The target is the phosphocarrier protein HPr from the Terrabacteria group.

Target sequence: MRVETIIKHEIGLHARPAAMFVQSASKYQADICVTYNGKEANGKSLLSVLGLGITKNAPITIHAVGQDSQAALQELQALIDGNFGE

Starting nanobody, numbered sequentially along the chain: EVQLVESGGGLVQPGGSLRLSCTTSTSISNLLLLGWYRQAPGKQRELVASITIRGTLLYADSMKGRFTISRDNARNTVFLEMNNLTTEDTAVYYCNALRRVSPLRIENYWGQGTQVTVSS

Modelled complex:
Amino acid sequence: MRVETIIKHEIGLHARPAAMFVQSASKYQADICVTYNGKEANGKSLLSVLGLGITKNAPITIHAVGQDSQAALQELQALIDGNFGE
Amino acid sequence: EVQLVESGGGLVQPGGSLRLSCTTSTSISNLLLLGWYRQAPGKQRELVASITIRGTLLYADSMKGRFTISRDNARNTVFLEMNNLTTEDTAVYYCNALRRVSPLRIENYWGQGTQVTVSS
Repeated sequence: MRVETIIKHEIGLHARPAAMFVQSASKYQADICVTYNGKEANGKSLLSVLGLGITKNAPITIHAVGQDSQAALQELQALIDGNFGE
Repeated sequence: EVQLVESGGGLVQPGGSLRLSCTTSTSISNLLLLGWYRQAPGKQRELVASITIRGTLLYADSMKGRFTISRDNARNTVFLEMNNLTTEDTAVYYCNALRRVSPLRIENYWGQGTQVTVSS
């Protein structure tokens, strides 16, 4: 299962937004992958996510595979749409 | 604490339609997401549809085109419109909400469920 979305946060997916993304993703058993500009990262690894260099208004794809993949994508989309609590 | 109250379940014939409602105890604008899950006997609870605070819709693939989620912010209500129902849609349908309770914690809330039975 996958979703395509846009990171609207002013600093992109870095610092606190990235940490919150990884923390939320890590709650789930599904494998979670983030794709940006042809690069892929493990969505449960802060260093991997930071390495994508996701900036404001970046279009990304989130892939989840596993029995709880629907719940994982639902929470991650909600987090993004809630602007990481900001 | 968020309280969720479902209504609108019942018995319907195959091919029929139902509209489920879920009323929240707080303003919908305070919730990151509202959604519907269902659980058939002997199966795991599964996502049906959800809508985020920004209005992004998520549907399970098998529900696409038959089910529609919508909300009425003024009435603190989320709806699930179900069309062309089959016996495979028989389940308890649960309202679900996500709320940020601290900077690093999101909590799930669930309603009591409403039974939908599709039978000739």

All structures here are computed, so every effect on binding is a prediction, not a measurement.

The first step is T52A in the binder's CDR2, where Thr52 rests against target Gln77 and Asp81 and hydrogen-bonds to the latter. T52A weakens predicted binding. The variant cannot be placed reliably on the target, but alanine has no hydroxyl, so losing the bond to Asp81 is a plausible cause. The starting design remains the incumbent, the best so far and the base for the next swap.

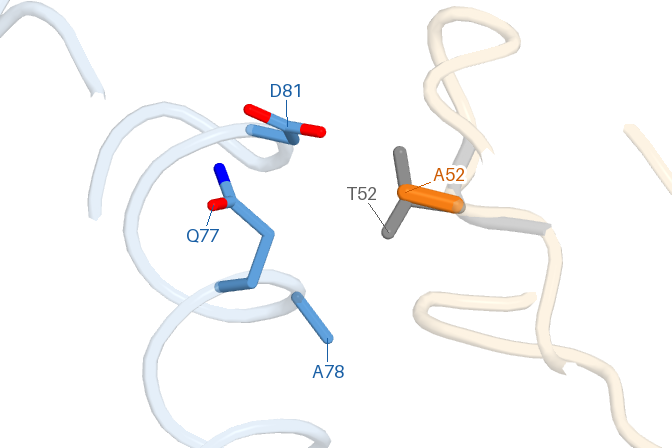
T52A overlaid on the earlier design's pose, with the old side chain in gray, the new one in orange and target Gln77, Ala78 and Asp81 in blue. Throughout, dashed lines are the polar contacts of just the one model drawn; some don't hold up in repeat predictions, and the text doesn't count them.

Also in CDR2, S50V replaces a serine that lies against target Gln74. The swap is worth a look, because it is predicted to impair binding. No dependable pose emerges here either. Branched, nonpolar valine may be a poor neighbor for the glutamine's amide, and Ser50 stays.

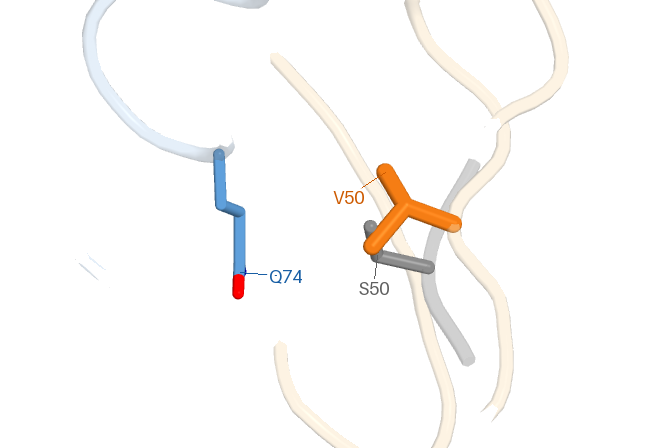
S50V beside target Gln74.

N108R changes a CDR3 asparagine that has no consistent contact with the target. Swap it in and the nanobody ends up a much stronger binder in the model. Arg108 hydrogen-bonds to target Tyr28 and Gln74 and to the backbone of Ala71, against which it also leans. Nearby, binder Ile106 gains a backbone hydrogen bond to target Lys27 and contact with Leu79. Arginine's length and several donor groups probably bridge a gap that asparagine cannot. This variant becomes the incumbent.

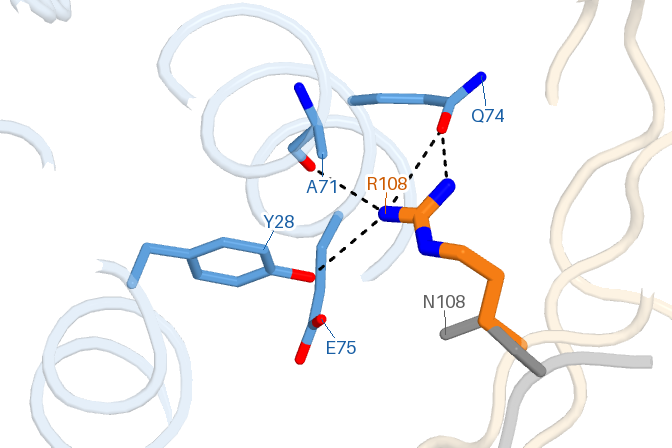
N108R with target Tyr28, Ala71, Gln74 and Glu75.

The next step, L104T, alters a CDR3 leucine that grazes target Met20 and Gln23. Incorporating it is not expected to alter affinity appreciably. Threonine only brushes target Arg16 and Gln23, while binder Leu58 picks up contact with target Val3. One marginal side chain seems to have replaced another, and the incumbent keeps Leu104.

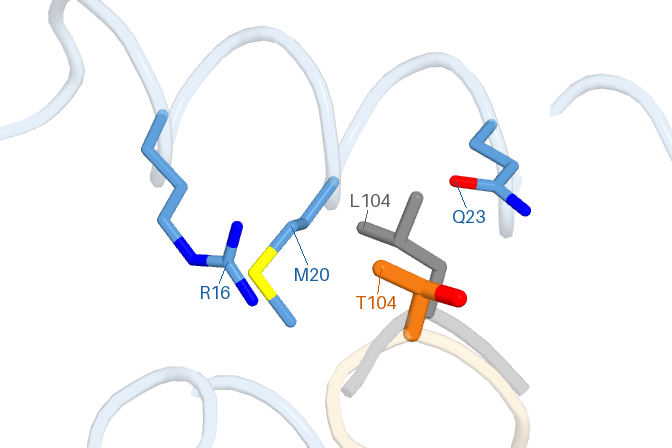
L104T with target Arg16, Met20 and Gln23.

In CDR1, L32N replaces a leucine in faint contact with target Ala78 and Gly82. The swap makes the nanobody bind worse, by prediction. Asn32 retains only a light touch on Ala78, and contacts shift elsewhere. Binder Ser50 loses a hydrogen bond to target Gln74 as Asn96 gains one. Binder Ile53 and Leu58 part from target Asp81 and Gln77, respectively, while Leu58 finds target Met1 and binder Arg100 finds target Leu79. The rearrangement apparently costs more than it returns, and the swap is dropped.

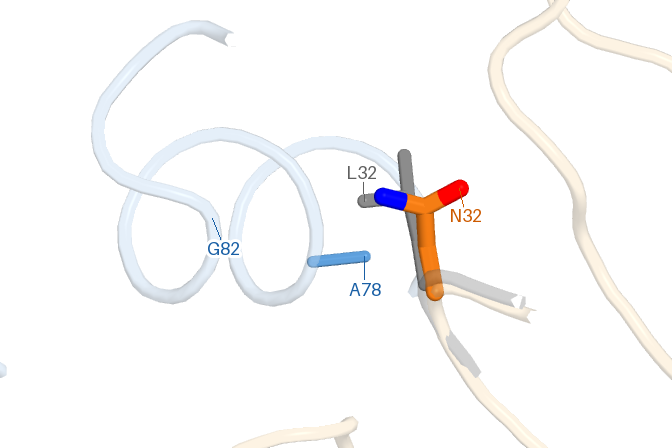
L32N with target Ala78 and Gly82.

L32Y puts an aromatic ring in place of the same lightly engaged leucine. Following this swap, the nanobody is predicted to bind far more weakly. Tyr32 itself looks well connected, sitting against target Ala78 and Leu79 and hydrogen-bonding to the backbone of Gly85. Yet despite some new packing elsewhere, binder Thr52 and Leu58 lose target Gln77, binder Ile53 loses target Asp81, and binder Arg100 comes close to the likewise positive target Arg16. The ring probably pushes CDR2 out of place, a reason to read the whole interface before trusting a local gain. Leu32 stays.

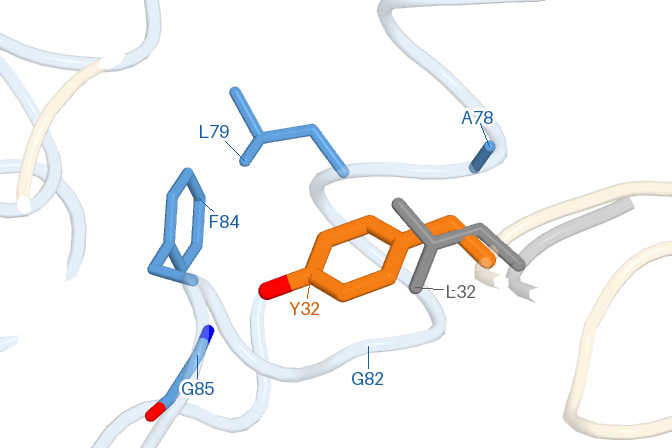
L32Y with target Ala78, Leu79, Gly82, Phe84 and Gly85.

R100Q removes the charge from a CDR3 residue that lies against target Gly85. The swap improves predicted binding. Gln100 hydrogen-bonds to the backbone of that glycine, and binder Leu32 settles onto target Ala78. A shorter, neutral amide may suit this end of the target because it can bond to the backbone without risking repulsion from target Arg16. R100Q joins N108R in the incumbent.

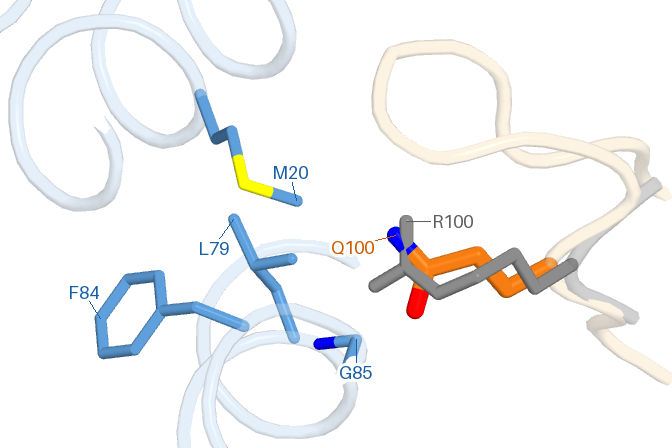
R100Q with target Met20, Leu79, Phe84 and Gly85.

L98G removes a CDR3 side chain that rests on target Glu75. This step deserves attention because it severely impairs modelled binding. Gly98 makes no lasting contact, and the losses spread to the framework: binder Tyr37 stops packing against target Gln74, and binder Leu47 loses both its packing and its backbone hydrogen bond with target Gln70. The leucine likely acts as a brace, which small, flexible glycine cannot do. The incumbent is unchanged.

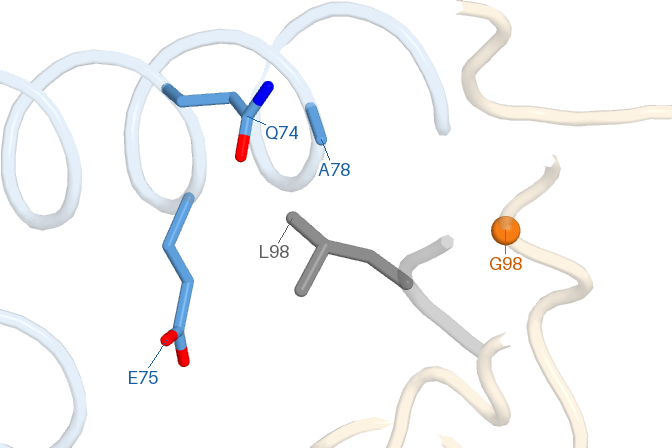
L98G with target Gln74, Glu75 and Ala78.

Further along CDR3, P103L replaces a proline that touches target Arg16. Swap it in and the nanobody is predicted to bind much like the incumbent. Leu103 meets the same arginine, which suggests that either nonpolar side chain serves and that proline's rigidity is not essential. Pro103 is retained.

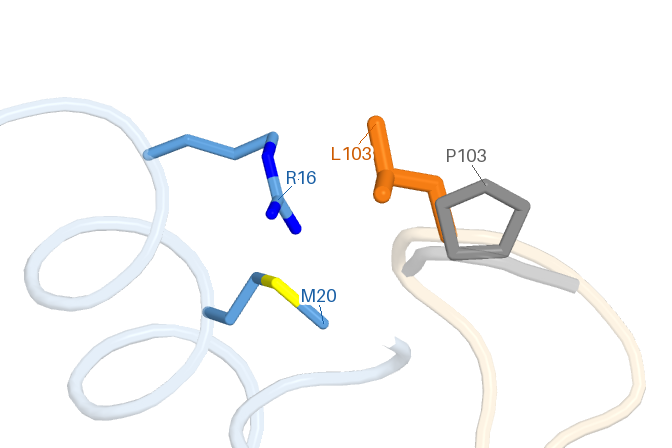
P103L with target Arg16 and Met20.

S50G returns to the binder serine that sits against target Gln74. Incorporating it is expected to reduce affinity sharply. Gly50 hardly reaches the glutamine. Since valine also fares worse, the position seems to need a side chain that is both small and polar, and the serine stays.

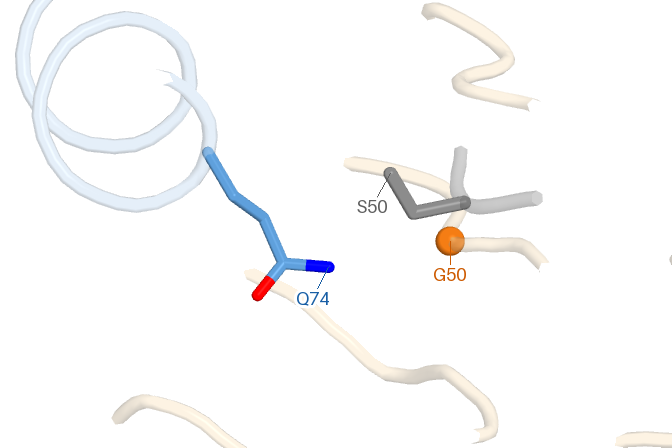
S50G beside target Gln74.

L104Q revisits binder Leu104, which in the current incumbent lies against target Met20 and Gln23 and makes a backbone hydrogen bond to Gln23. The swap leaves predicted binding about the same. Gln104 keeps the backbone bond but gives up the packing. Elsewhere, binder Gln100 loses its bond to target Gly85, while binder Arg54 is no longer near the like charge of target Lys8. These changes may offset one another, and the swap is not carried forward.

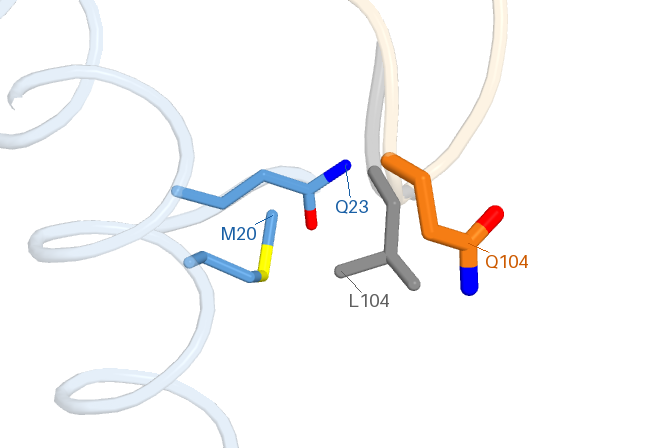
L104Q with target Met20 and Gln23.

Back in CDR1, L33S changes a leucine that contacts target Gln74 and Ala78. Following this swap, the nanobody binds more strongly in the model. Ser33 hydrogen-bonds to Gln74, and binder Leu98 now presses against that glutamine too. The likely explanation is that serine gives the amide a polar partner and leaves room for neighbors to close in. L33S enters the incumbent.

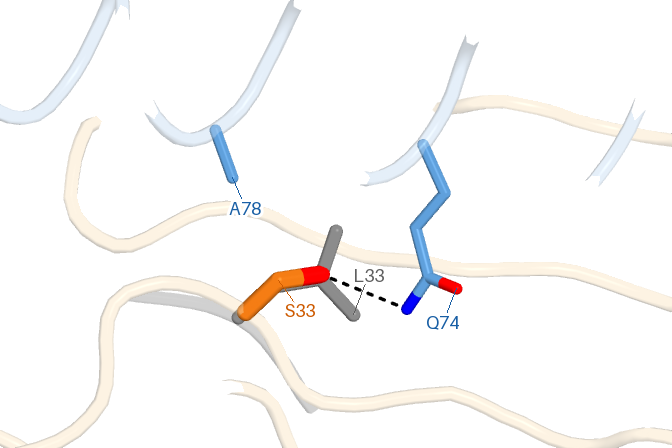
L33S with target Gln74 and Ala78.

S33R exchanges that new serine, hydrogen-bonded to target Gln74, for arginine. The swap greatly weakens predicted binding. There is no reliable pose from which to read contacts, but the long, charged side chain may simply not fit. Ser33 stays.

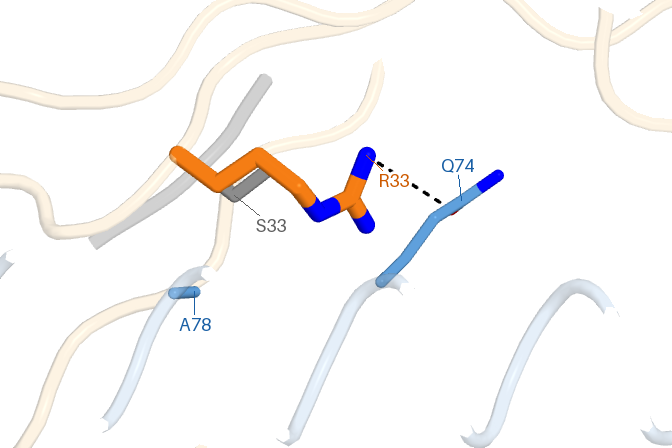
S33R with target Gln74 and Ala78.

Y59F takes the hydroxyl off a CDR2 tyrosine that skims target Met1. It is worth noting because it does little to move computed binding. Phe59 makes the same glancing contact, so the hydroxyl appears to contribute little. The incumbent keeps Tyr59.

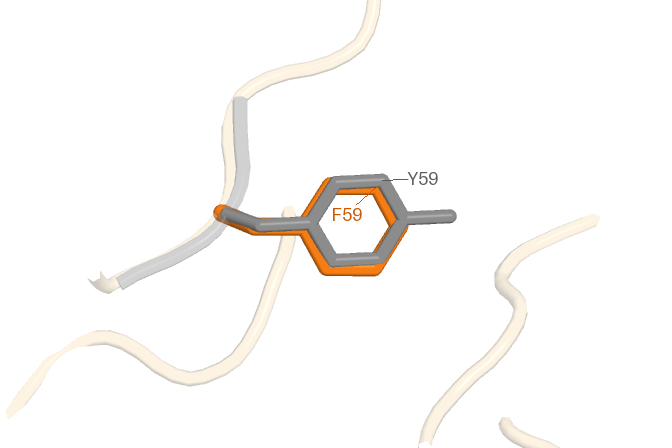
Y59F, with no target residue close enough to be drawn.

S33Y replaces the binder serine that bonds to target Gln74 with a residue carrying its hydroxyl on a ring. Swap it in and the nanobody ends up a far weaker binder, as modelled. Its placement on the target is uncertain. A hydroxyl alone seems insufficient, probably because tyrosine holds it much farther out and adds considerable bulk. The incumbent stands.

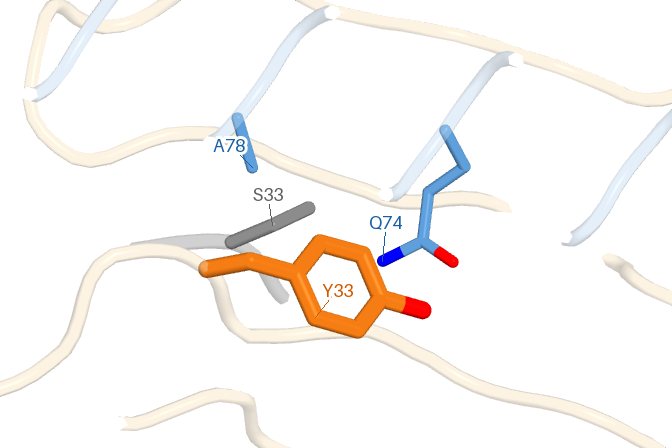
S33Y with target Gln74 and Ala78.

S33K puts a flexible, positively charged lysine in place of the same serine, again changing the partner of target Gln74. The swap is predicted to make the nanobody bind much worse, and it is not kept. Once more, no trustworthy pose is available. With leucine, arginine, tyrosine and lysine all trailing serine, limited room is the simplest inference.

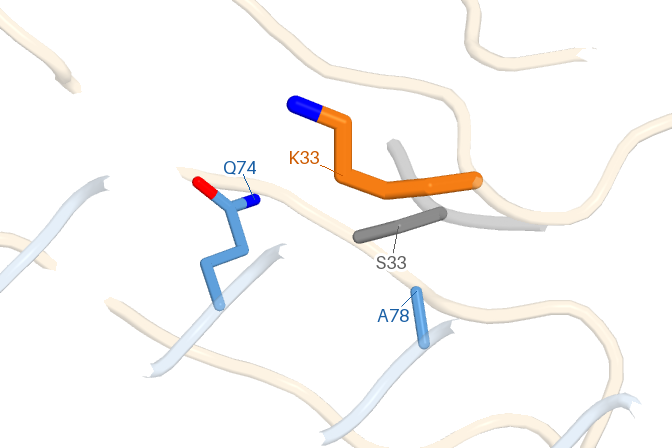
S33K with target Gln74 and Ala78.

The best design overall carries L33S, R100Q and N108R. Its interface is modelled with confidence, and it is predicted to bind far better than the starting nanobody.

Final sequence: EVQLVESGGGLVQPGGSLRLSCTTSTSISNLLSLGWYRQAPGKQRELVASITIRGTLLYADSMKGRFTISRDNARNTVFLEMNNLTTEDTAVYYCNALRQVSPLRIERYWGQGTQVTVSS

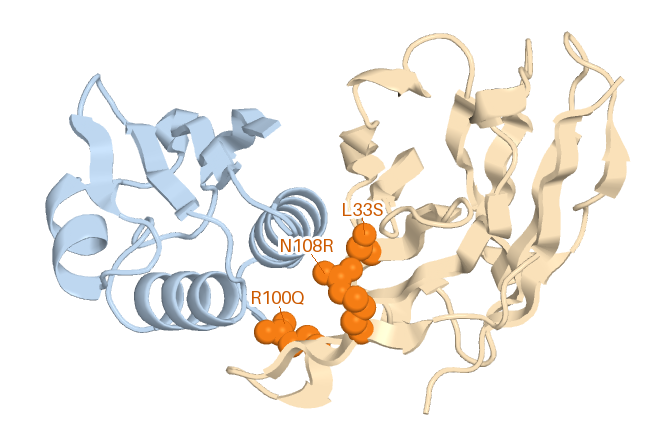
The whole final complex, with the target in pale blue, the binder in pale orange and the side chains that differ from the start as orange spheres.

The predictions favor a binder that covers the target helix from Gln70 to Gly82 and surrounds Gln74 with polar partners. Binder Ser33, Tyr37, Asn96 and Arg108 all hydrogen-bond to that glutamine, while Ser50 and Leu98 lie against it. Among the residues tried, binder positions 33 and 50 do best with small, polar serine, position 98 with leucine's bulk, and position 108 with a long hydrogen-bond donor that also reaches target Tyr28 and Ala71.

Further along the helix, target Asp81 takes hydrogen bonds from binder Thr52 and Thr56, and beyond it the backbone of target Gly85 is better served by a neutral amide at binder position 100 than by arginine. Leucine is preferred at binder position 32, beside target Ala78. Binder positions 59, 103 and 104 tolerate the swaps tried but gain nothing from them.

On the binder, the predictions argue against large side chains at 33, valine or glycine at 50, glycine at 98 and alanine at 52. They also disfavor asparagine or tyrosine at 32, where either swap comes with lost CDR2 contacts to target Gln77 and Asp81.